# Stepwise changes to an antibody Fv against an ArsR family regulator

The target is an ArsR family transcriptional regulator from a Candidatus Woesearchaeota archaeon.

Target sequence, possibly one domain of the protein: MPVKRKYAELRRLLLENFSKGQKTVNQAATETGINWRTVDNHIIYLAGKGYLKEVFVSRYVKIYEITERGRTALAGGGV

Starting Fv, numbered sequentially along each chain: VH: EVQLVESGGGLVQPGGSLRLSCAASGFTISIDEMSWVRQAPGKGLEWVSVIYILGETNYADSVKGRFTISRHNSKNTLYLQMNSLRAEDTAVYYCARGLSTIRVWGQGTTVTVSS VL: DIVMTQSPSFLSASVGDRVTITCRASQGINVLLAWYQQKPGKAPKLLIYAASVLQSGVPSRFSGSGSGTEFTLTISSLQPEDFATYYCQQIYGSPPWTFGQGTKLEIK

Predicted starting complex, target first:
């Protein structure tokens, strides 16, 4: 499969997961079964597109939530 | 202005059914997570149900199998179908935009289950 | 289910007092905790999310702290409009997202 399609599939799974509640990177990884480092990398992309935002940041934990732009992207079938 | 307005509450006998409606304005209901939260008289808040953006639903154990959350996208309206009602379902029912952190609540509609 | 226990259940205080309300979770929930204010006959209003982040439009006399299992809501100088019932809610993981039983704050 093309690398672009696999990334898009993972990004959509993560965006859907964040649509189900505010959570940490580790919670998203556990809930999706996706490797923690892979999750962290895709969060950079999703936040850069404005689909996720940080709602709490400390040295030890970051909490993200889906944005209105992210909800629109998810509902429209693209990410 | 984002608003949620509930309706359809009333007095119903045990074992009866009722359908609550929540009319949304100022946003598109089909692209948001929506919830129901209830409050029994003189008691605290209890999460009841959620419908996620892609249509998956979840329910509190106390209502599972009896209540159904749904939405009608062209009417921009959320519903709660309540079947096999019990006295313990007596509460004010709030429609909510969001799931866990709720920033927008409706005014509530009262359901009374009594003989 | 994660059980949320608030303390105290009832609190009597005077305008100008510093008030602290505590919420305890039956398991670790990180900072995934919200606080709501509810006045009689009205819907709840979000005050704080992520344990300590103040919701837009909420007066700065409200603050929250805590992580893990112990959380506090503090009102630094109580105002007449603050007499209400306060609820915490855990928002950790999957539903149900349970509430504390509430703390009714009354005028002394």

Every structure and binding outcome here is a computed prediction, not a laboratory measurement.

## Heavy Y52W

What happens when heavy Tyr52 in CDR-H2 becomes tryptophan? Predicted binding is reduced. Both rings rest against target Lys20, but heavy Leu99 now loses that lysine, and heavy Glu33 stops packing against target Arg71. The larger ring may crowd its neighbours. The starting Fv remains the working design.

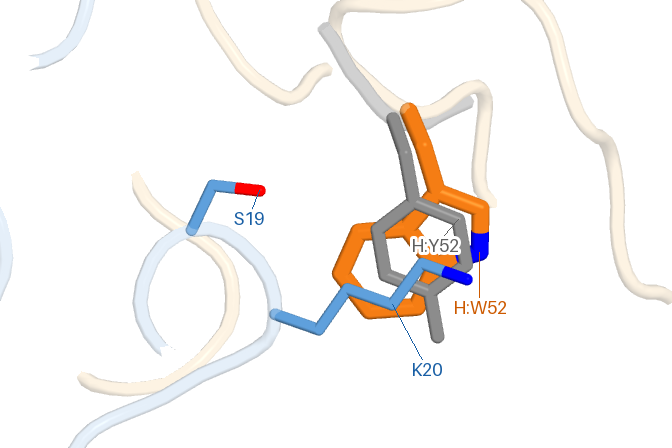
Heavy Y52W beside target Ser19 and Lys20, with the old side chain gray, the new one orange and target residues blue. Each close-up shows one of several predicted models, with close polar atoms joined by dashes; the description keeps to bonds found in a majority of the models.

## Heavy R97Y and light G93D

How does the Fv fare with a tyrosine in CDR-H3 and an aspartate in CDR-L3? It underperforms badly in silico. In the working design, heavy Arg97 forms a salt bridge with target Glu68, while light Gly93 grazes target Gln27 and Glu31. Losing the bridge could matter, but the variant cannot be placed reliably, so the cause stays open.

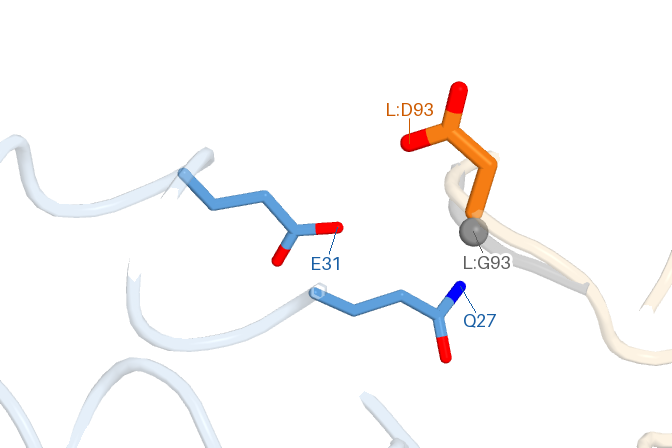
Light G93D with target Gln27 and Glu31.

## Heavy E33D/Y52G/L99I

What about a change in each heavy-chain CDR? Predicted binding is much weaker, and no dependable bound structure emerges. Heavy Glu33 had paired with target Arg71, while heavy Tyr52 and Leu99 lay against target Lys20. Shortening the acid, deleting the ring and moving the leucine's branch could each spoil that fit.

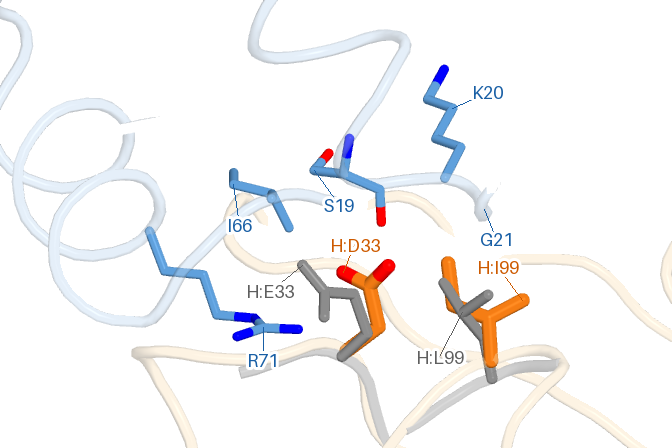
Heavy E33D/L99I laid onto the earlier design's pose, near target Ser19, Lys20, Gly21, Ile66 and Arg71.

## Heavy E33Q and light V53I/Y92N

What do amides in CDR-H1 and CDR-L3 do alongside an isoleucine in CDR-L2? Predicted binding is improved, and this becomes the working design.

Heavy Gln33 gives up the glutamate's salt bridge to target Arg71 and hydrogen-bonds to the backbone of target Ser19. Light Asn92 hydrogen-bonds to target Gln27, where tyrosine had only packed, and neighbouring light Gly93 gains a backbone-to-backbone bond with target Gln22. Light Ile53, like the valine, only brushes target Val55.

The salt bridges from heavy Arg97 to target Glu68 and heavy Arg103 to target Glu65 also disappear. Well-placed hydrogen bonds may outweigh these losses, though no single change can take the credit.

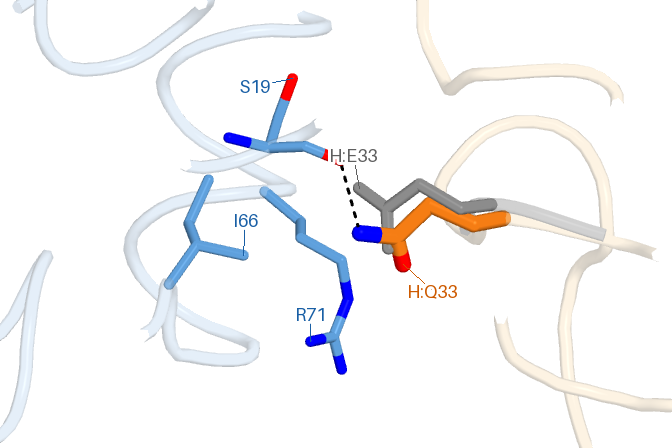
Heavy E33Q with target Ser19, Ile66 and Arg71.

## Heavy E56R

What follows from reversing a charge in CDR-H2? The modelled interaction gets far weaker. Heavy Glu56 sits near target Glu16, a like charge, but forms a salt bridge with target Lys20. Arginine breaks that bridge and brings a positive charge up to the lysine, which suggests that Lys20 is the more important neighbour.

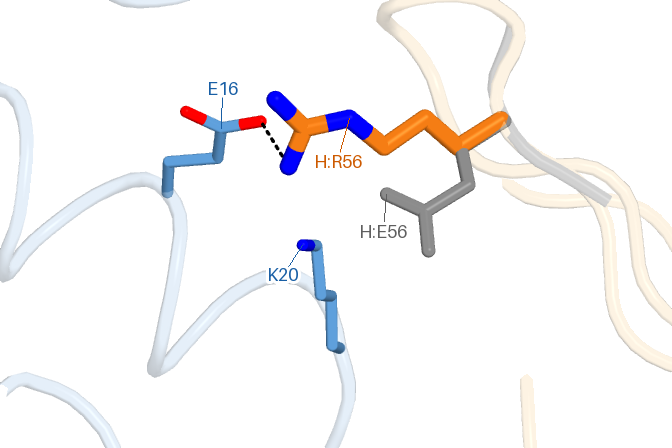
Heavy E56R with target Glu16 and Lys20.

## Heavy E56D/T101S and light I53N

How does a shorter acid there perform, with serine in CDR-H3 and asparagine in CDR-L2? The combination is predicted to be harmful. Heavy Asp56 keeps the bridge to target Lys20, heavy Ser101 skims target Gln22, and light Asn53 bonds to the backbone of target Val55. Among several other shifts, light Gly93 loses its backbone bond to Gln22. These mixed contacts offer no clear explanation.

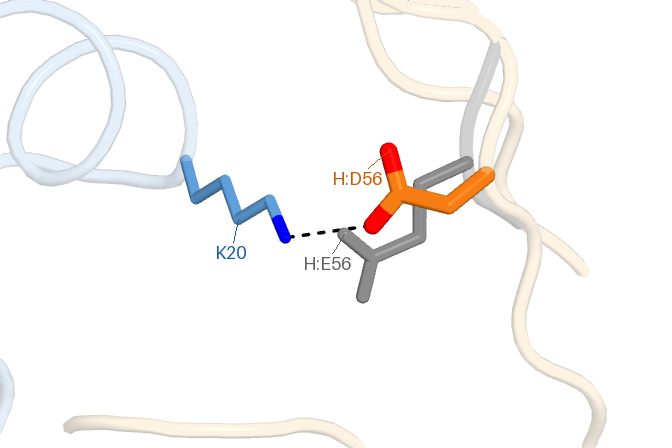
Heavy E56D with target Lys20.

## Heavy I53D/L54Y/T101S

What if that serine comes with aspartate and tyrosine in CDR-H2? Predicted binding is sharply reduced, and the variant's placement is uncertain. Heavy Ile53 had packed against target Arg71 and Ala75, and heavy Leu54 against target Glu16 and Leu74; heavy Thr101 had no stable partner. A charge and a bulky ring plausibly suit this helical surface less well than aliphatic side chains do.

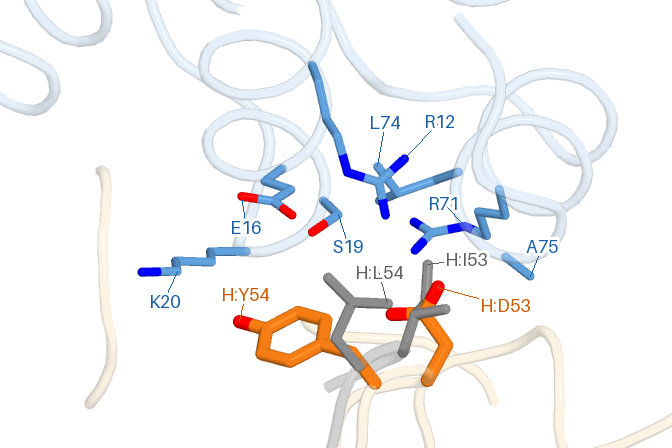
Heavy I53D/L54Y among target residues including Glu16, Arg71, Leu74 and Ala75.

## Heavy Y52R and light I91V/S94P

Where does an arginine in CDR-H2 lead when joined by two CDR-L3 changes? This variant greatly underperforms in silico, with no trustworthy bound arrangement. Heavy Tyr52 had lain against target Lys20, whereas light Ile91 and Ser94 only grazed target Gln22 and Glu31, respectively. Arginine might repel the lysine, and proline might reshape the loop, but this step cannot separate the effects.

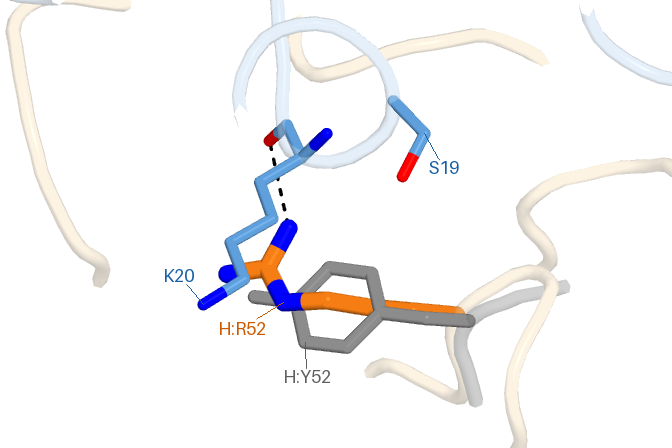
Heavy Y52R with target Ser19 and Lys20.

## Heavy D32Y

What comes of trading an acid for an aromatic ring in CDR-H1? The modelled interaction gets stronger, and the change joins the working design.

Heavy Asp32 had formed a salt bridge with target Arg71; tyrosine packs against it instead. Heavy Ile31 exchanges its contact with target Ala75 for a backbone hydrogen bond to Arg71, heavy Ile53 regains its original contact with target Leu74, and heavy Arg97 no longer holds a like charge near Arg71. Arginine's flat guanidinium group is a good partner for aromatic rings, and here that packing seems worth more than the charge pair.

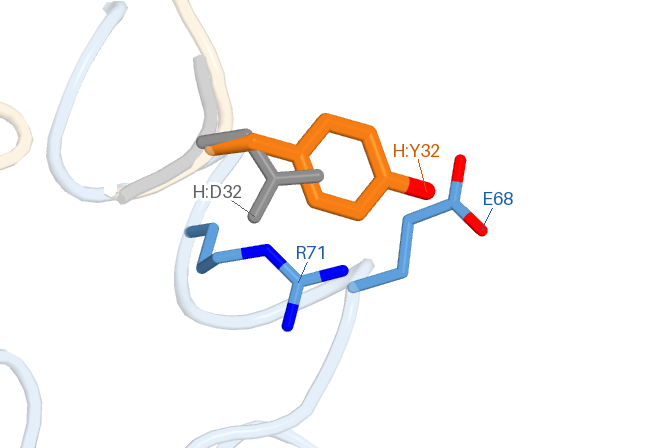
Heavy D32Y with target Glu68 and Arg71.

## Heavy S100L

How does leucine compare with serine in CDR-H3? Predicted binding is far weaker. Heavy Ser100 hydrogen-bonds to target Gln22, whereas leucine packs against target Gly21 and Gln22. The backbones of light Ile91 and Gly93 also lose their bonds to Gln22, so one bulky side chain appears to disrupt a polar network shared by both chains.

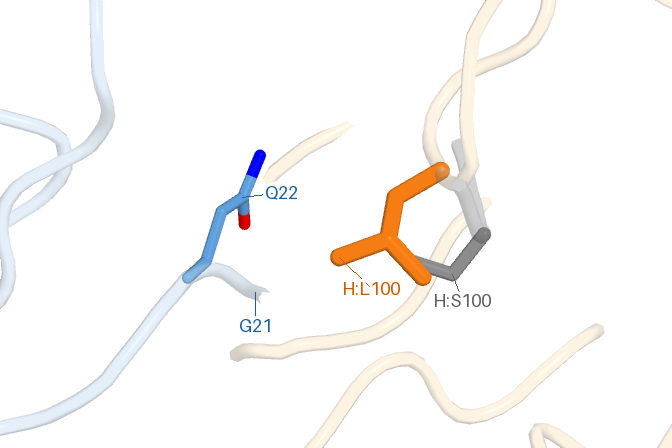
Heavy S100L with target Gly21 and Gln22.

## Heavy S30R

Does a long, positive side chain in CDR-H1 make a difference? Predicted binding is essentially unchanged. Heavy Ser30 only brushes target Ala75, and arginine does little more, skimming target Ala75 and Gly76. The position seems peripheral, and the working design keeps serine.

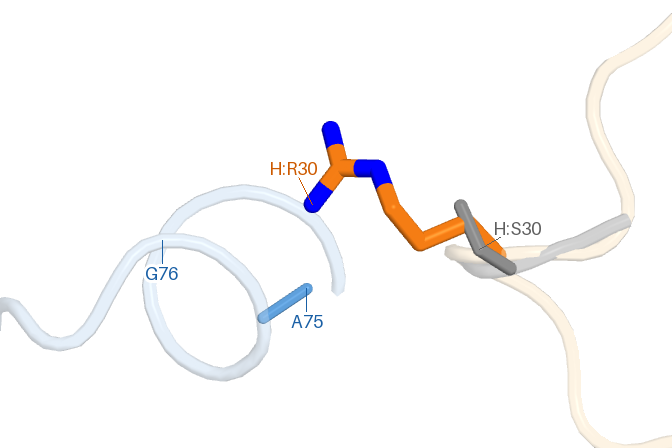
Heavy S30R with target Ala75 and Gly76.

## Heavy S100L and light I91N

What if the CDR-H3 leucine is paired with an asparagine in CDR-L3? The pair is predicted to be very harmful. Heavy Leu100 meets target Gly21 without replacing serine's bond to target Gln22. Light Ile91 had both packed against Gln22 and bonded to it through the backbone, while Asn91 hardly reaches it. Heavy Arg103 regains its bridge to target Glu65, apparently too little compensation.

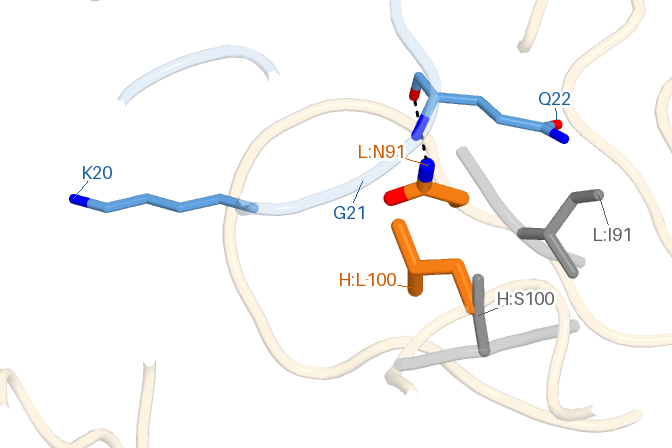
Heavy S100L and light I91N with target Lys20, Gly21 and Gln22.

## Heavy L54K/S100L

And with a lysine in CDR-H2 as the leucine's partner? The modelled interaction again gets much weaker. Heavy Lys54 preserves the packing against target Glu16 and Leu74 but gains no salt bridge. Target Gln22 loses its bonds to heavy position 100 and light Ile91 and Gly93, as with S100L alone, so the lysine's own effect is unclear.

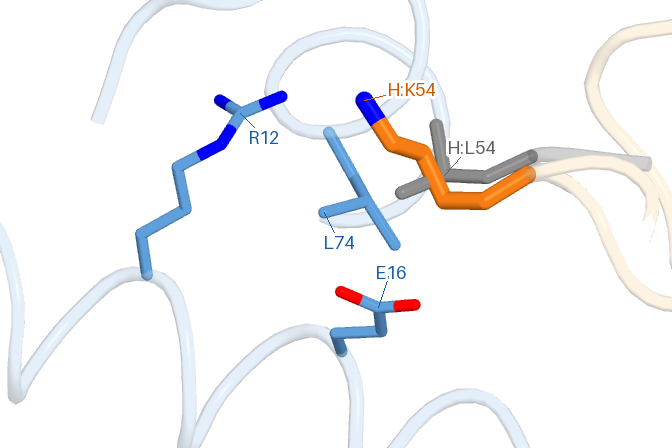
Heavy L54K with target Arg12, Glu16 and Leu74.

## Heavy S100V and light W97P

How does the smaller valine do, together with a proline in CDR-L3? Predicted binding is reduced. Heavy Val100 lacks serine's hydroxyl and makes only glancing contact with target Lys20, Gly21 and Gln22. Light Pro97 loses tryptophan's faint touch on Lys20, and heavy Leu99 also leaves that lysine. The missing hydroxyl is a plausible cause, though proline may contribute.

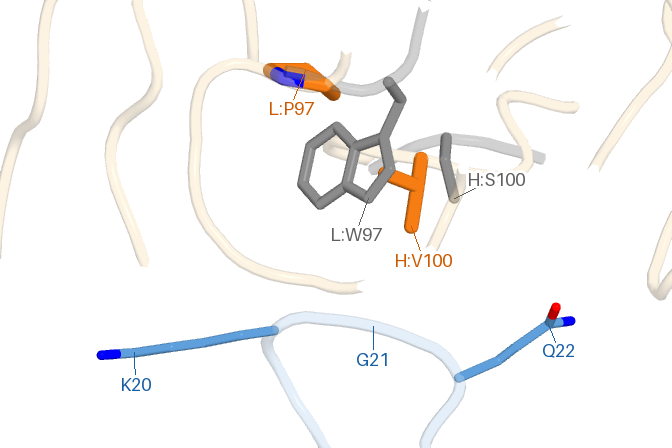
Heavy S100V and light W97P with target Lys20, Gly21 and Gln22.

## Heavy S100L and light Y49E/I91N

What does a framework glutamate bring to the leucine and asparagine pair? The variant heavily underperforms the working design in silico. Light Tyr49 had no steady partner, while Glu49 hydrogen-bonds to target Gln22 but sits near the like charge of target Glu65. Heavy Leu100 and light Asn91 again lack the bonds to Gln22, and heavy Gln33 loses target Ser19. The new bond seems a poor substitute.

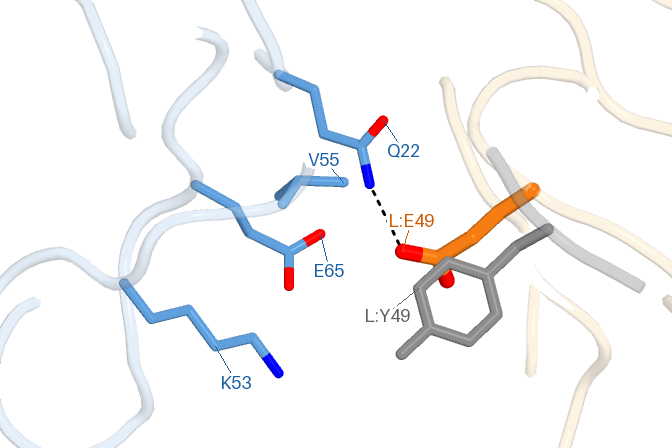
Light Y49E with target Gln22, Lys53, Val55 and Glu65.

## Heavy T101K and light G93D

What happens with a new positive charge in CDR-H3 and a negative one in CDR-L3? Predicted binding is stronger, and both enter the working design.

Heavy Thr101 had no lasting contact, but lysine reaches target Glu65 to form a salt bridge. Light Asp93 keeps glycine's backbone bond to target Gln22, packs against target Lys23 and Gln27, and forms a salt bridge with Lys23. These gains seem to outweigh its proximity to target Glu31, although neither change is tested alone.

Light G93D also appeared beside heavy R97Y, in an earlier design and with a much worse result. A poor combination need not rule out each of its members.

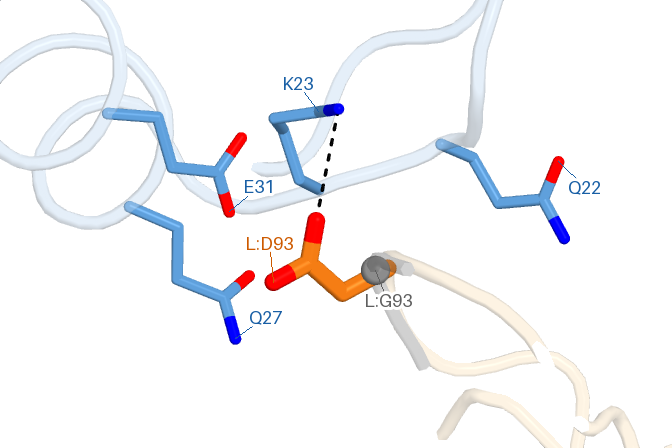
Light G93D with target Gln22, Lys23, Gln27 and Glu31.

## Heavy Y52F and light I91L/N92K

What is the effect of removing a CDR-H2 hydroxyl while placing leucine and lysine in CDR-L3? Predicted binding is weaker, so the working design stands. Heavy Phe52 still rests against target Lys20. However, light Leu91 loses the backbone bond to target Gln22, light Lys92 loses asparagine's bond to target Gln27, and light Asp93 parts from target Lys23. Heavy Ser100 also moves its hydrogen bond from Gln22 to target Glu65. The pattern points toward the light-chain changes without isolating them.

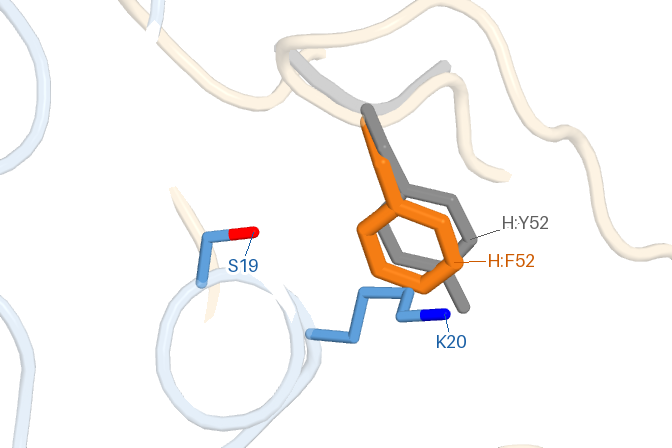
Heavy Y52F with target Ser19 and Lys20.

## Heavy D32Y/E33Q/T101K and light V53I/Y92N/G93D

The best design overall carries these six changes. It far outperforms the starting Fv in silico, and its interface is predicted with confidence.

Final sequence: VH: EVQLVESGGGLVQPGGSLRLSCAASGFTISIYQMSWVRQAPGKGLEWVSVIYILGETNYADSVKGRFTISRHNSKNTLYLQMNSLRAEDTAVYYCARGLSKIRVWGQGTTVTVSS VL: DIVMTQSPSFLSASVGDRVTITCRASQGINVLLAWYQQKPGKAPKLLIYAASILQSGVPSRFSGSGSGTEFTLTISSLQPEDFATYYCQQINDSPPWTFGQGTKLEIK

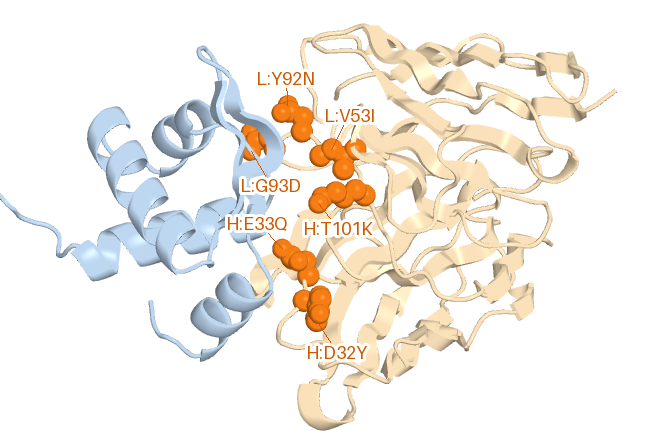
The whole final complex, with the target pale blue, the binder pale orange and side chains that differ from the start as orange spheres.

## What this target wants from a binder

The predictions favor a close polar fit around target Gln22, with a small hydrogen-bonding serine at heavy 100 and backbone bonds from light 91 and 93. Amides at heavy 33 and light 92 extend this network to target Ser19 and Gln27.

Along the target's helices, they favor packing: tyrosine at heavy 32 against Arg71, aliphatic residues at heavy 53 and 54 around Leu74, and heavy Tyr52 and Leu99 against Lys20. Light Asn30, Val31 and Leu32 cover target Phe56 and Ile63, though they were never varied. Complementary charges complete the interface, with heavy Glu56 facing target Lys20, heavy Lys101 facing target Glu65, and light Asp93 facing target Lys23.

The clearest things to avoid, each tested alone, are leucine at heavy 100, arginine at heavy 56 and, less severely, tryptophan at heavy 52. More broadly, the predictions favor adding contacts that leave the hydrogen bonds around target Gln22 intact.